# Nanobody substitutions against a Sporolactobacillus metallo-endopeptidase

The starting design is a 116-residue nanobody (VHH) that sits on helices and neighbouring loops of an ImmA/IrrE family metallo-endopeptidase from Sporolactobacillus.

Target, possibly one domain of the protein: MSSRIDQIVAAHIKRFKTNDPFKIAAANNIMVKFWTFSNNEVFGIYRYERRNRFVFINRNLPISQQIFTCGHEVFHALYHTRMNTLFLSKNTLYPVGRFEREASEYSTKLLLYGISKNSDMTKESVCKEYGIPYEMQQYM

Starting design: EVQLVESGGGQVETGGSLRLSCQASGSTSSIFYMAWFRQRPGKEREFVATILSSVPQTTYGSSVKGRFTISRDNAKSTVYLQMNSLKPEDTAVYYCYARPGGGRSWGQGTQVTVSS

Predicted complex (target, then binder):
Amino acid sequence: MSSRIDQIVAAHIKRFKTNDPFKIAAANNIMVKFWTFSNNEVFGIYRYERRNRFVFINRNLPISQQIFTCGHEVFHALYHTRMNTLFLSKNTLYPVGRFEREASEYSTKLLLYGISKNSDMTKESVCKEYGIPYEMQQYM
Amino acid sequence: EVQLVESGGGQVETGGSLRLSCQASGSTSSIFYMAWFRQRPGKEREFVATILSSVPQTTYGSSVKGRFTISRDNAKSTVYLQMNSLKPEDTAVYYCYARPGGGRSWGQGTQVTVSS
């Protein structure tokens, strides 16, 4: 029953011995920077420039959302390498494309890897606590 | 799993300083960030400061910014909260918090009392 993203998450946990997206970025020579965006709806940006992979994270986000954004952008760096992407808090300009869905699904499953499902917390409460966007509940 | 032990609480006069420590044990390499929260008498638990484990990123609550400093020693799996210019309003139980990759952990808390 595992999706492709589930298999990737499991493989990354096994390979890198962590589900910390900042450590995964470092292990893959992905440059992570914290930046102030003029639009506070921007969570982060992934850019491929001169053979370097850059992740820019909005430094004004709560720390849990900074972590989520890192996981999202690291997936772009690893699996959508040549794409330049913009991650928004309200991703409603068009229906969410496959690439943005995959990146957010990866980050969600990475951050929740190994969490017991016997919690009395709602999916909404888990998302709030772990910095996961509300619409990602469907991948939980 | 991660266990957290706070220390360094106590009584101090207004304007004084204290340094809290929180030592983590167990699966400490899995910790994404550590934080301090506090619960003042009659109030809900509130955020004080946080520090990421893997990158030099810190965040402070507005009521403590400029007076409190969070730092870490990764070799000792320990975070510190240096509290300067203490006010009676800082009287609270201070809790250490850790977010490991698969959950969360709270310490039992340490009392800080700031006398007028």

Structures and binding outcomes alike are a model's in silico predictions, not measurements. Numbering runs sequentially along each chain, without an antibody scheme.

The binder's CDR1 and CDR2 cover a hydrophobic patch formed by target F22, F34, I63 and I67, while binder S54 hydrogen bonds to target D20. In CDR3, R99 rests on target Y130 and R104 forms a salt bridge with target E129. Each step modifies the running best and is compared with it.

## Step 1: F32S+T50Q

Binder F32 lies against target N19, D20, I67 and L111, and binder T50 against target I63. The variant ranks far worse and is dropped. The model cannot place it reliably. Losing the aromatic ring or crowding target I63 with a longer polar side chain could be responsible.

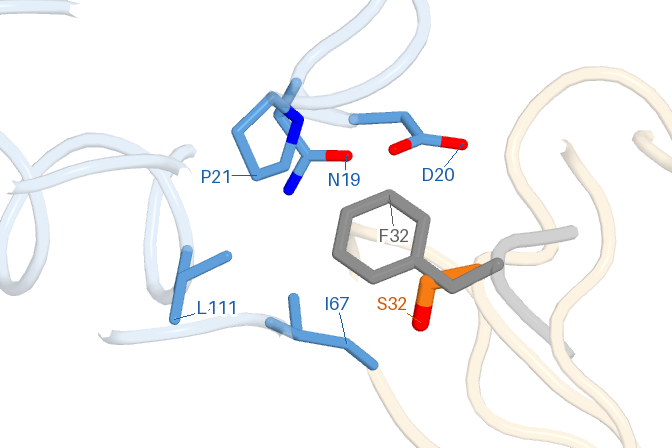
F32S near target N19, D20, I67 and L111, with the old side chain gray, the new one orange and target residues blue. Each close-up shows one of several predicted models, with close polar atoms joined by dashes; some don't hold up in repeat predictions, and the text doesn't count them.

## Step 2: L52I+G103A

Binder L52 contacts target F22, I63 and I67, while binder G103 grazes target I115 and Y130. The ranking is about the same, so the starting design stays. I52 keeps target F22 and I63 but loses I67, and A103 makes no lasting contact. Either aliphatic isomer seems to suit position 52.

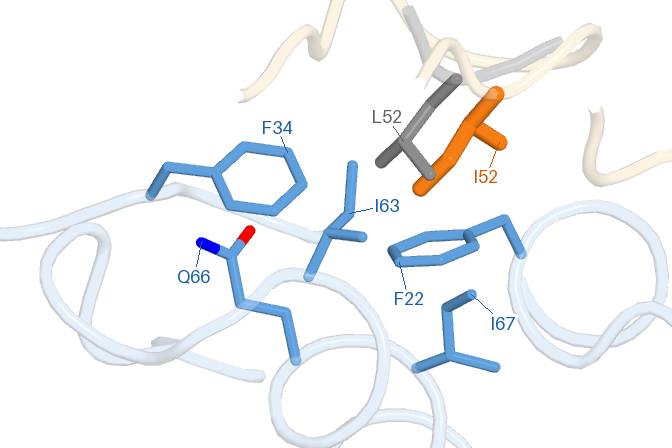
L52I beside target F22, I63 and I67.

## Step 3: Q57S+R99I

Binder Q57 rests on target F34, and binder R99 on target Y130. By the model, this variant is far less likely to bind, and it is discarded. No dependable pose emerges. Both substitutions shorten side chains that lie against aromatic rings, so lost reach is a plausible cause.

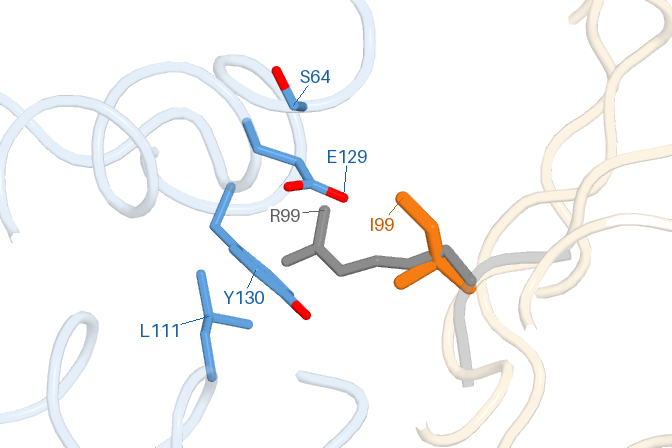
R99I near target E129 and Y130, with the variant laid onto the earlier design's pose.

## Step 4: Q57V+G101R

Binder Q57 contacts target F34, and binder G101 only brushes target N19. The pair ranks far worse and is not kept. Its placement is uncertain. Valine may fall short of target F34, or arginine may not fit where the loop has a flexible glycine.

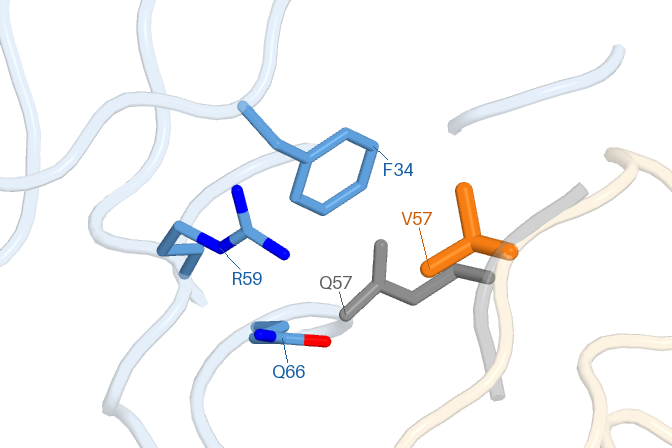
Q57V with target F34, R59 and Q66.

## Step 5: G103R

Binder G103 makes marginal contact with target I115 and Y130. With arginine, the design ranks about the same, and the running best is unchanged. R103 merely skims target N118, suggesting that there is room for a long side chain but little for it to grip.

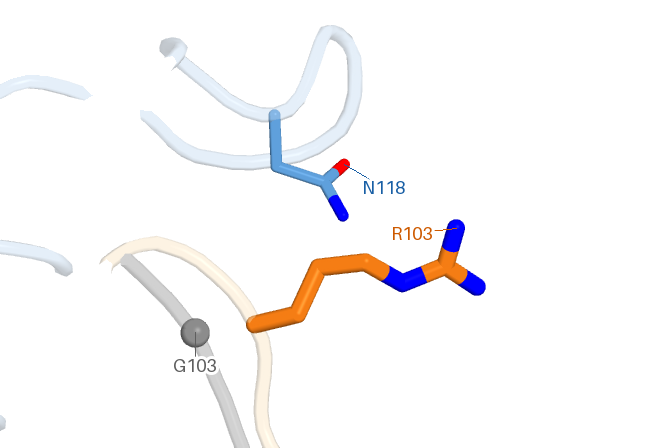
G103R near target N118, with the old binder laid onto the new pose.

## Step 6: R99I+G101L

In the binder's CDR3, R99 leans on target Y130 and G101 lightly touches target N19. The result ranks far worse and is set aside, with no reliable pose. Both positions have now changed twice in failing pairs, which hints that they matter without separating their effects.

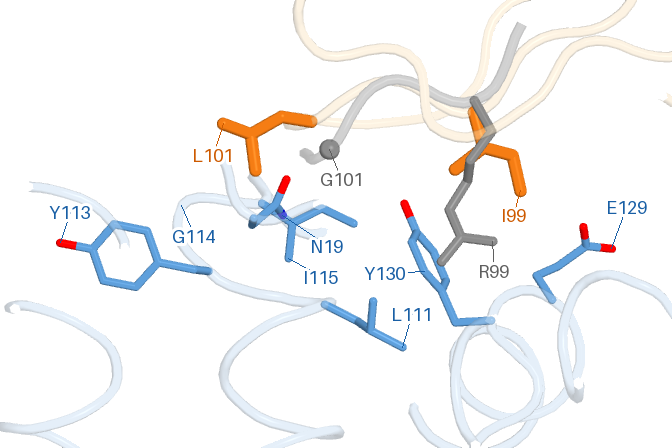
R99I+G101L amid target N19, L111, Y113 and Y130.

## Step 7: F32Y+Q57Y

Binder F32 contacts target N19, D20, I67 and L111, and binder Q57 contacts target F34. This variant ranks better and becomes the running best.

Y57 keeps target F34, and both rests against and hydrogen bonds to target Q66. Y32 retains only target D20, and binder L52 loses target I67. The added contacts point to Y57, whose ring and hydroxyl suit a mixed aromatic and polar surface, though neither substitution is tested alone.

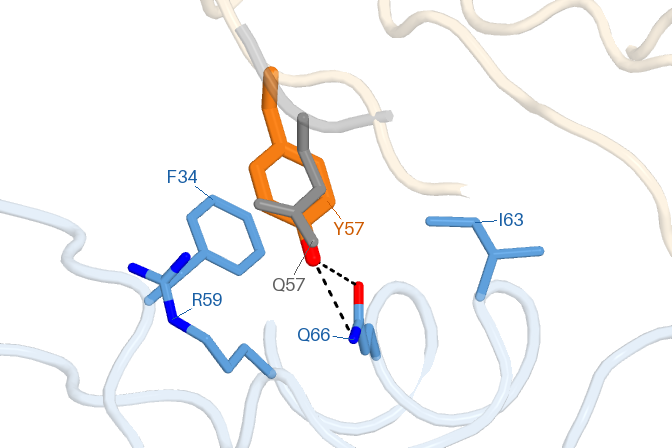
Q57Y among target F34, I63 and Q66.

## Step 8: Y57S+P100Y

Binder Y57 engages target F34 and Q66, whereas binder P100 has no consistent partner. The model finds binding far less likely, so both substitutions are dropped. The pose is unresolved. Serine probably cannot span the gap that tyrosine fills, although P100Y may contribute.

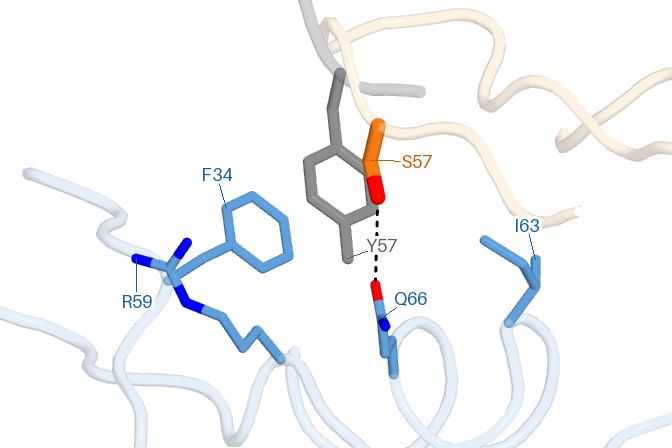
Y57S facing target F34, I63 and Q66.

## Step 9: V55W+Y57M

Binder V55 sits on target F22, and binder Y57 touches target F34 and hydrogen bonds to target Q66. The variant ranks far worse and is rejected. With no trustworthy pose, the cause is conjecture: tryptophan may be too bulky, and methionine offers neither ring nor hydroxyl.

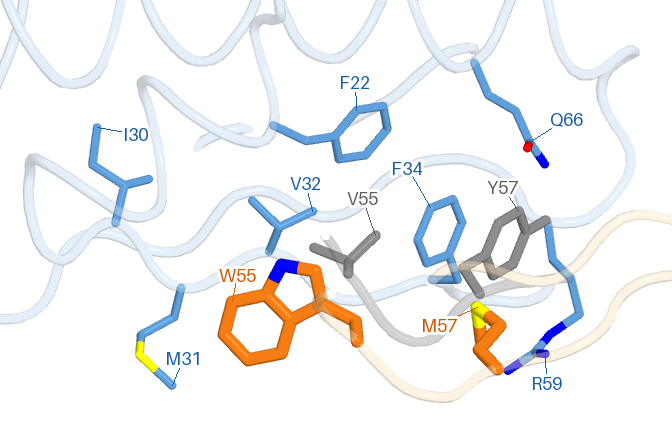
V55W+Y57M near target F22, F34 and Q66.

## Step 10: P100F

Binder P100, in CDR3, makes no stable contact with the target. Phenylalanine ranks better and is carried forward.

F100 has no stable contact either, so direct packing does not explain the gain. Elsewhere, hydrogen bonds appear between the backbone of binder S29 and target K23, and between binder Y32 and target N19. Replacing the rigid proline may let the loops settle differently.

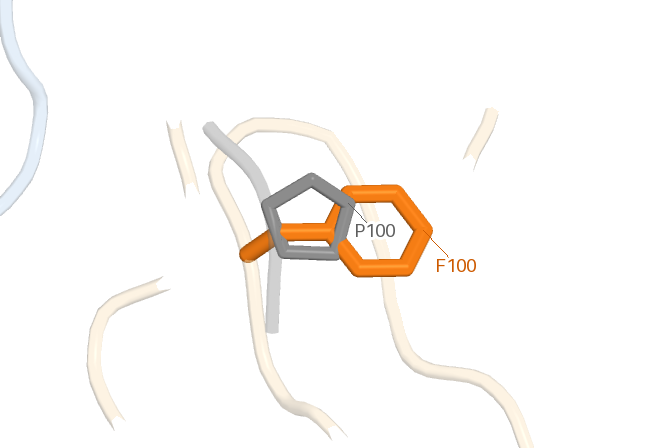
P100F, with no target residue close enough to be drawn.

## Step 11: Y33R+G103N

Binder Y33 lies on target I63 and I67, and the backbone of binder G103 now hydrogen bonds to target Y130. By the model, the variant is more likely to bind, and it becomes the running best.

R33 hydrogen bonds to target S64. N103 rests on target I115 and hydrogen bonds to the backbone of target G114 and S116, while binder G102 pairs backbone to backbone with target Y113. Binder Y32 and T59 gain contact with target I67 and I63, respectively, but the hydrogen bonds gained in step 10 disappear. A short amide seems well matched to the exposed backbone of this target loop, though R33 may share the credit.

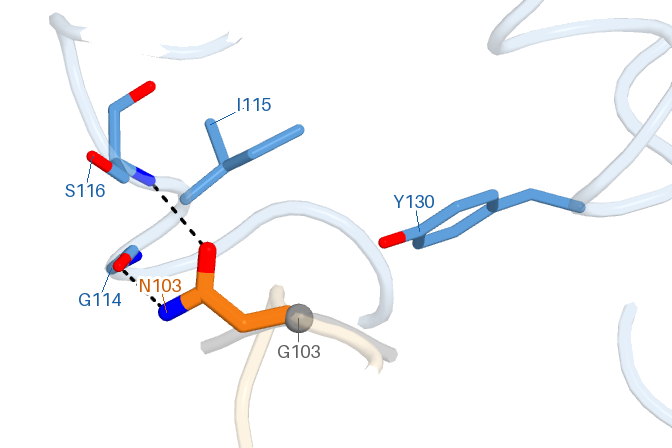
G103N alongside target G114, I115, S116 and Y130.

## Step 12: Y97N+R104V

Both binder residues hold target E129, Y97 through packing and a hydrogen bond, and R104 through a salt bridge. The pair ranks far worse and is dropped.

N97 and V104 hardly reach target E129. Binder R99 gains a hydrogen bond to that residue's backbone, but binder R33 loses its bond to target S64. The likely cost is leaving the glutamate's charged side chain without its two partners.

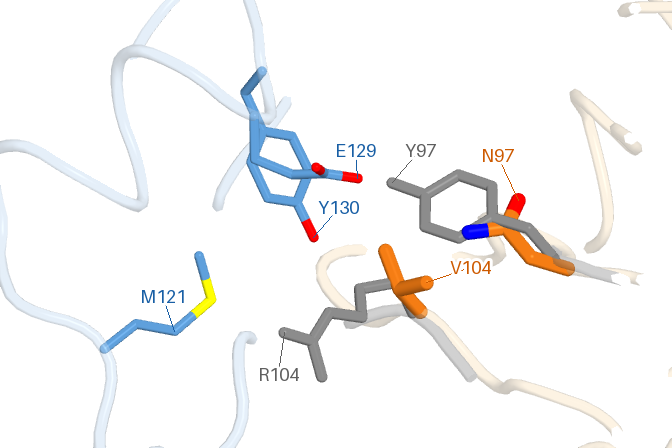
Y97N+R104V near target M121, E129 and Y130.

## Step 13: S53A+N103G

Binder S53 has no regular contact, while binder N103 engages target G114, I115 and S116. The model rates the variant far less likely to bind, and the running best stands.

A53 only brushes target D20, and G103 grazes target I115 and Y130. Hydrogen bonds to target G114, S116 and S64 vanish, despite added packing on target I67 and F34. This supports a role for the asparagine, although S53A could also disturb CDR2.

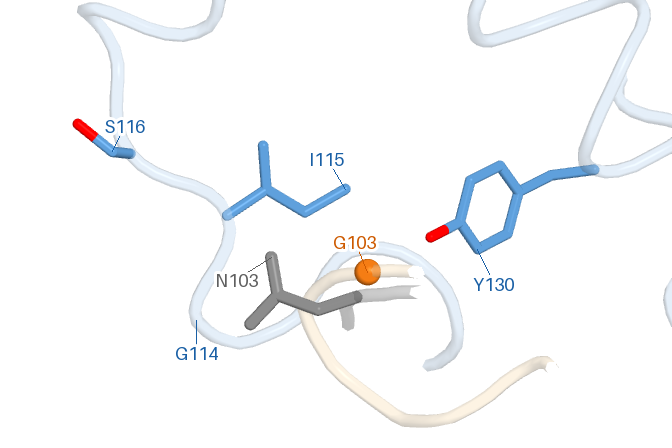
N103G next to target G114, I115, S116 and Y130.

## Step 14: Y57F+G101K

Binder Y57 now touches target F34, I63 and Q66, hydrogen bonding to the last. Binder G101 skims target N19, L111 and Y113. The variant ranks far worse and is discarded, with no clear placement. The missing hydroxyl may matter, but lysine may equally crowd or distort CDR3.

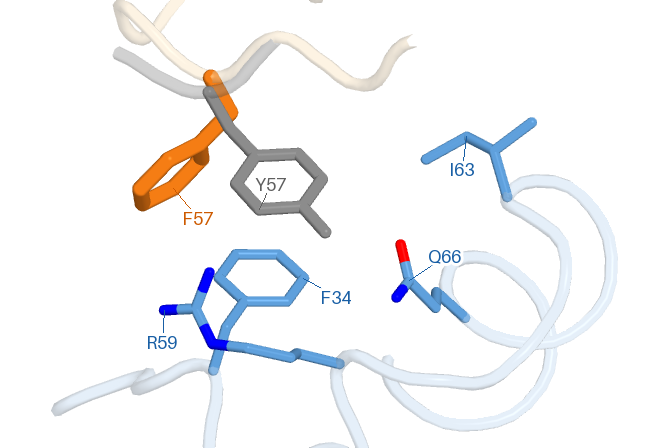
Y57F near target F34, I63 and Q66, with the variant laid onto the earlier design's pose.

## Step 15: Y57W+Y97R

These binder tyrosines each combine packing with a hydrogen bond, Y57 to target Q66 and Y97 to target E129. Replacing both ranks far worse, so they stay. The model settles on no pose. Tyrosine's geometry may count for more than a larger ring at 57 or a complementary charge at 97.

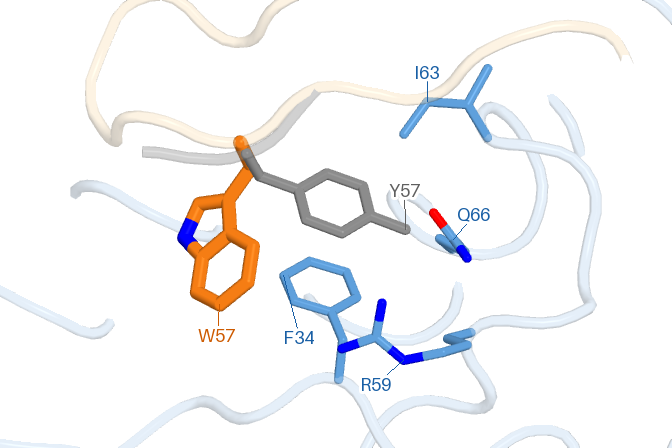
Y57W near target F34, I63 and Q66, with the variant laid onto the earlier design's pose.

## Step 16: S54R

Binder S54 hydrogen bonds to target D20 and the backbone of target K23, and also nestles against K23. This substitution alone makes binding far less likely by the model, and it is rejected. No reliable pose results. Arginine is probably too long for this snug site, and target K23 may repel its charge.

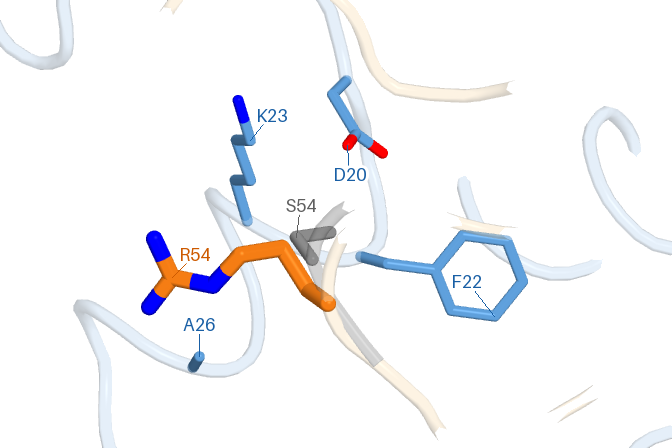
S54R among target D20, F22, K23 and A26.

## Step 17: T50Y+T59S

Binder T50 and T59 both rest on target I63. The variant ranks far worse and is not kept. Its contacts cannot be read with confidence. Tyrosine may crowd target I63, while serine gives up a methyl group that could help cover it.

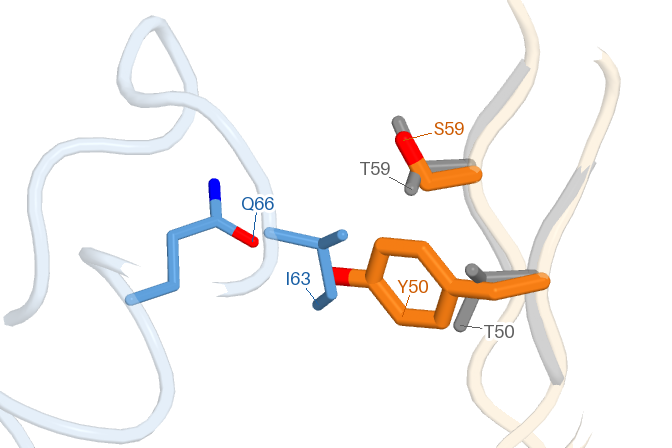
T50Y+T59S near target I63 and Q66, with the variant laid onto the earlier design's pose.

## The final design: F32Y+Y33R+Q57Y+P100F+G103N

The overall best comes from step 11. It ranks far better than the start, and its interface is predicted with confidence.

Final sequence: EVQLVESGGGQVETGGSLRLSCQASGSTSSIYRMAWFRQRPGKEREFVATILSSVPYTTYGSSVKGRFTISRDNAKSTVYLQMNSLKPEDTAVYYCYARFGGNRSWGQGTQVTVSS

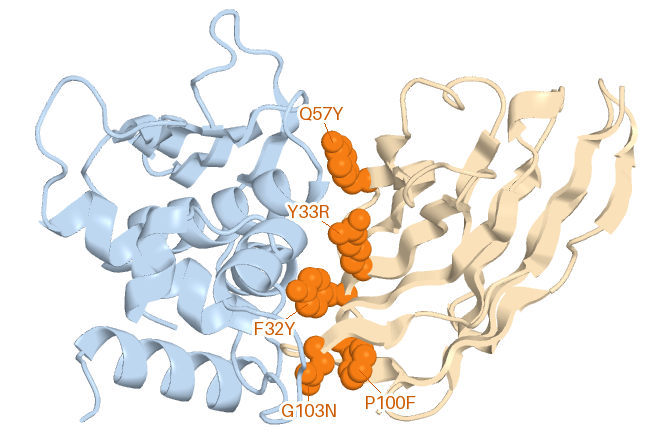
The whole final complex, with the target pale blue, the binder pale orange and side chains that differ from the start as orange spheres.

## What this target wants from a binder

Over target F22, F34, I63 and I67, the predictions favor compact binder side chains (T50, V55, T59, and leucine or isoleucine at 52) alongside aromatic rings at 32 and 57. Polar groups secure the rim, with binder Y57 bonding to target Q66, binder R33 to target S64, and the small binder S54 to target D20 and K23.

In CDR3, they favor G102 and N103 against the target backbone from Y113 to S116. Binder Y97 and R104 supply a hydroxyl and a positive charge for target E129, and the long binder R99 covers target Y130. Phenylalanine is preferred to proline at binder position 100, apparently for an indirect reason.

The clearest thing to avoid is arginine at binder position 54. The predictions also disfavor enlarging binder T50, V55 or G101, shortening binder residues 32 or 99, replacing binder Y57, and removing the partners of target E129. Those warnings come from paired substitutions, so each position's share remains uncertain.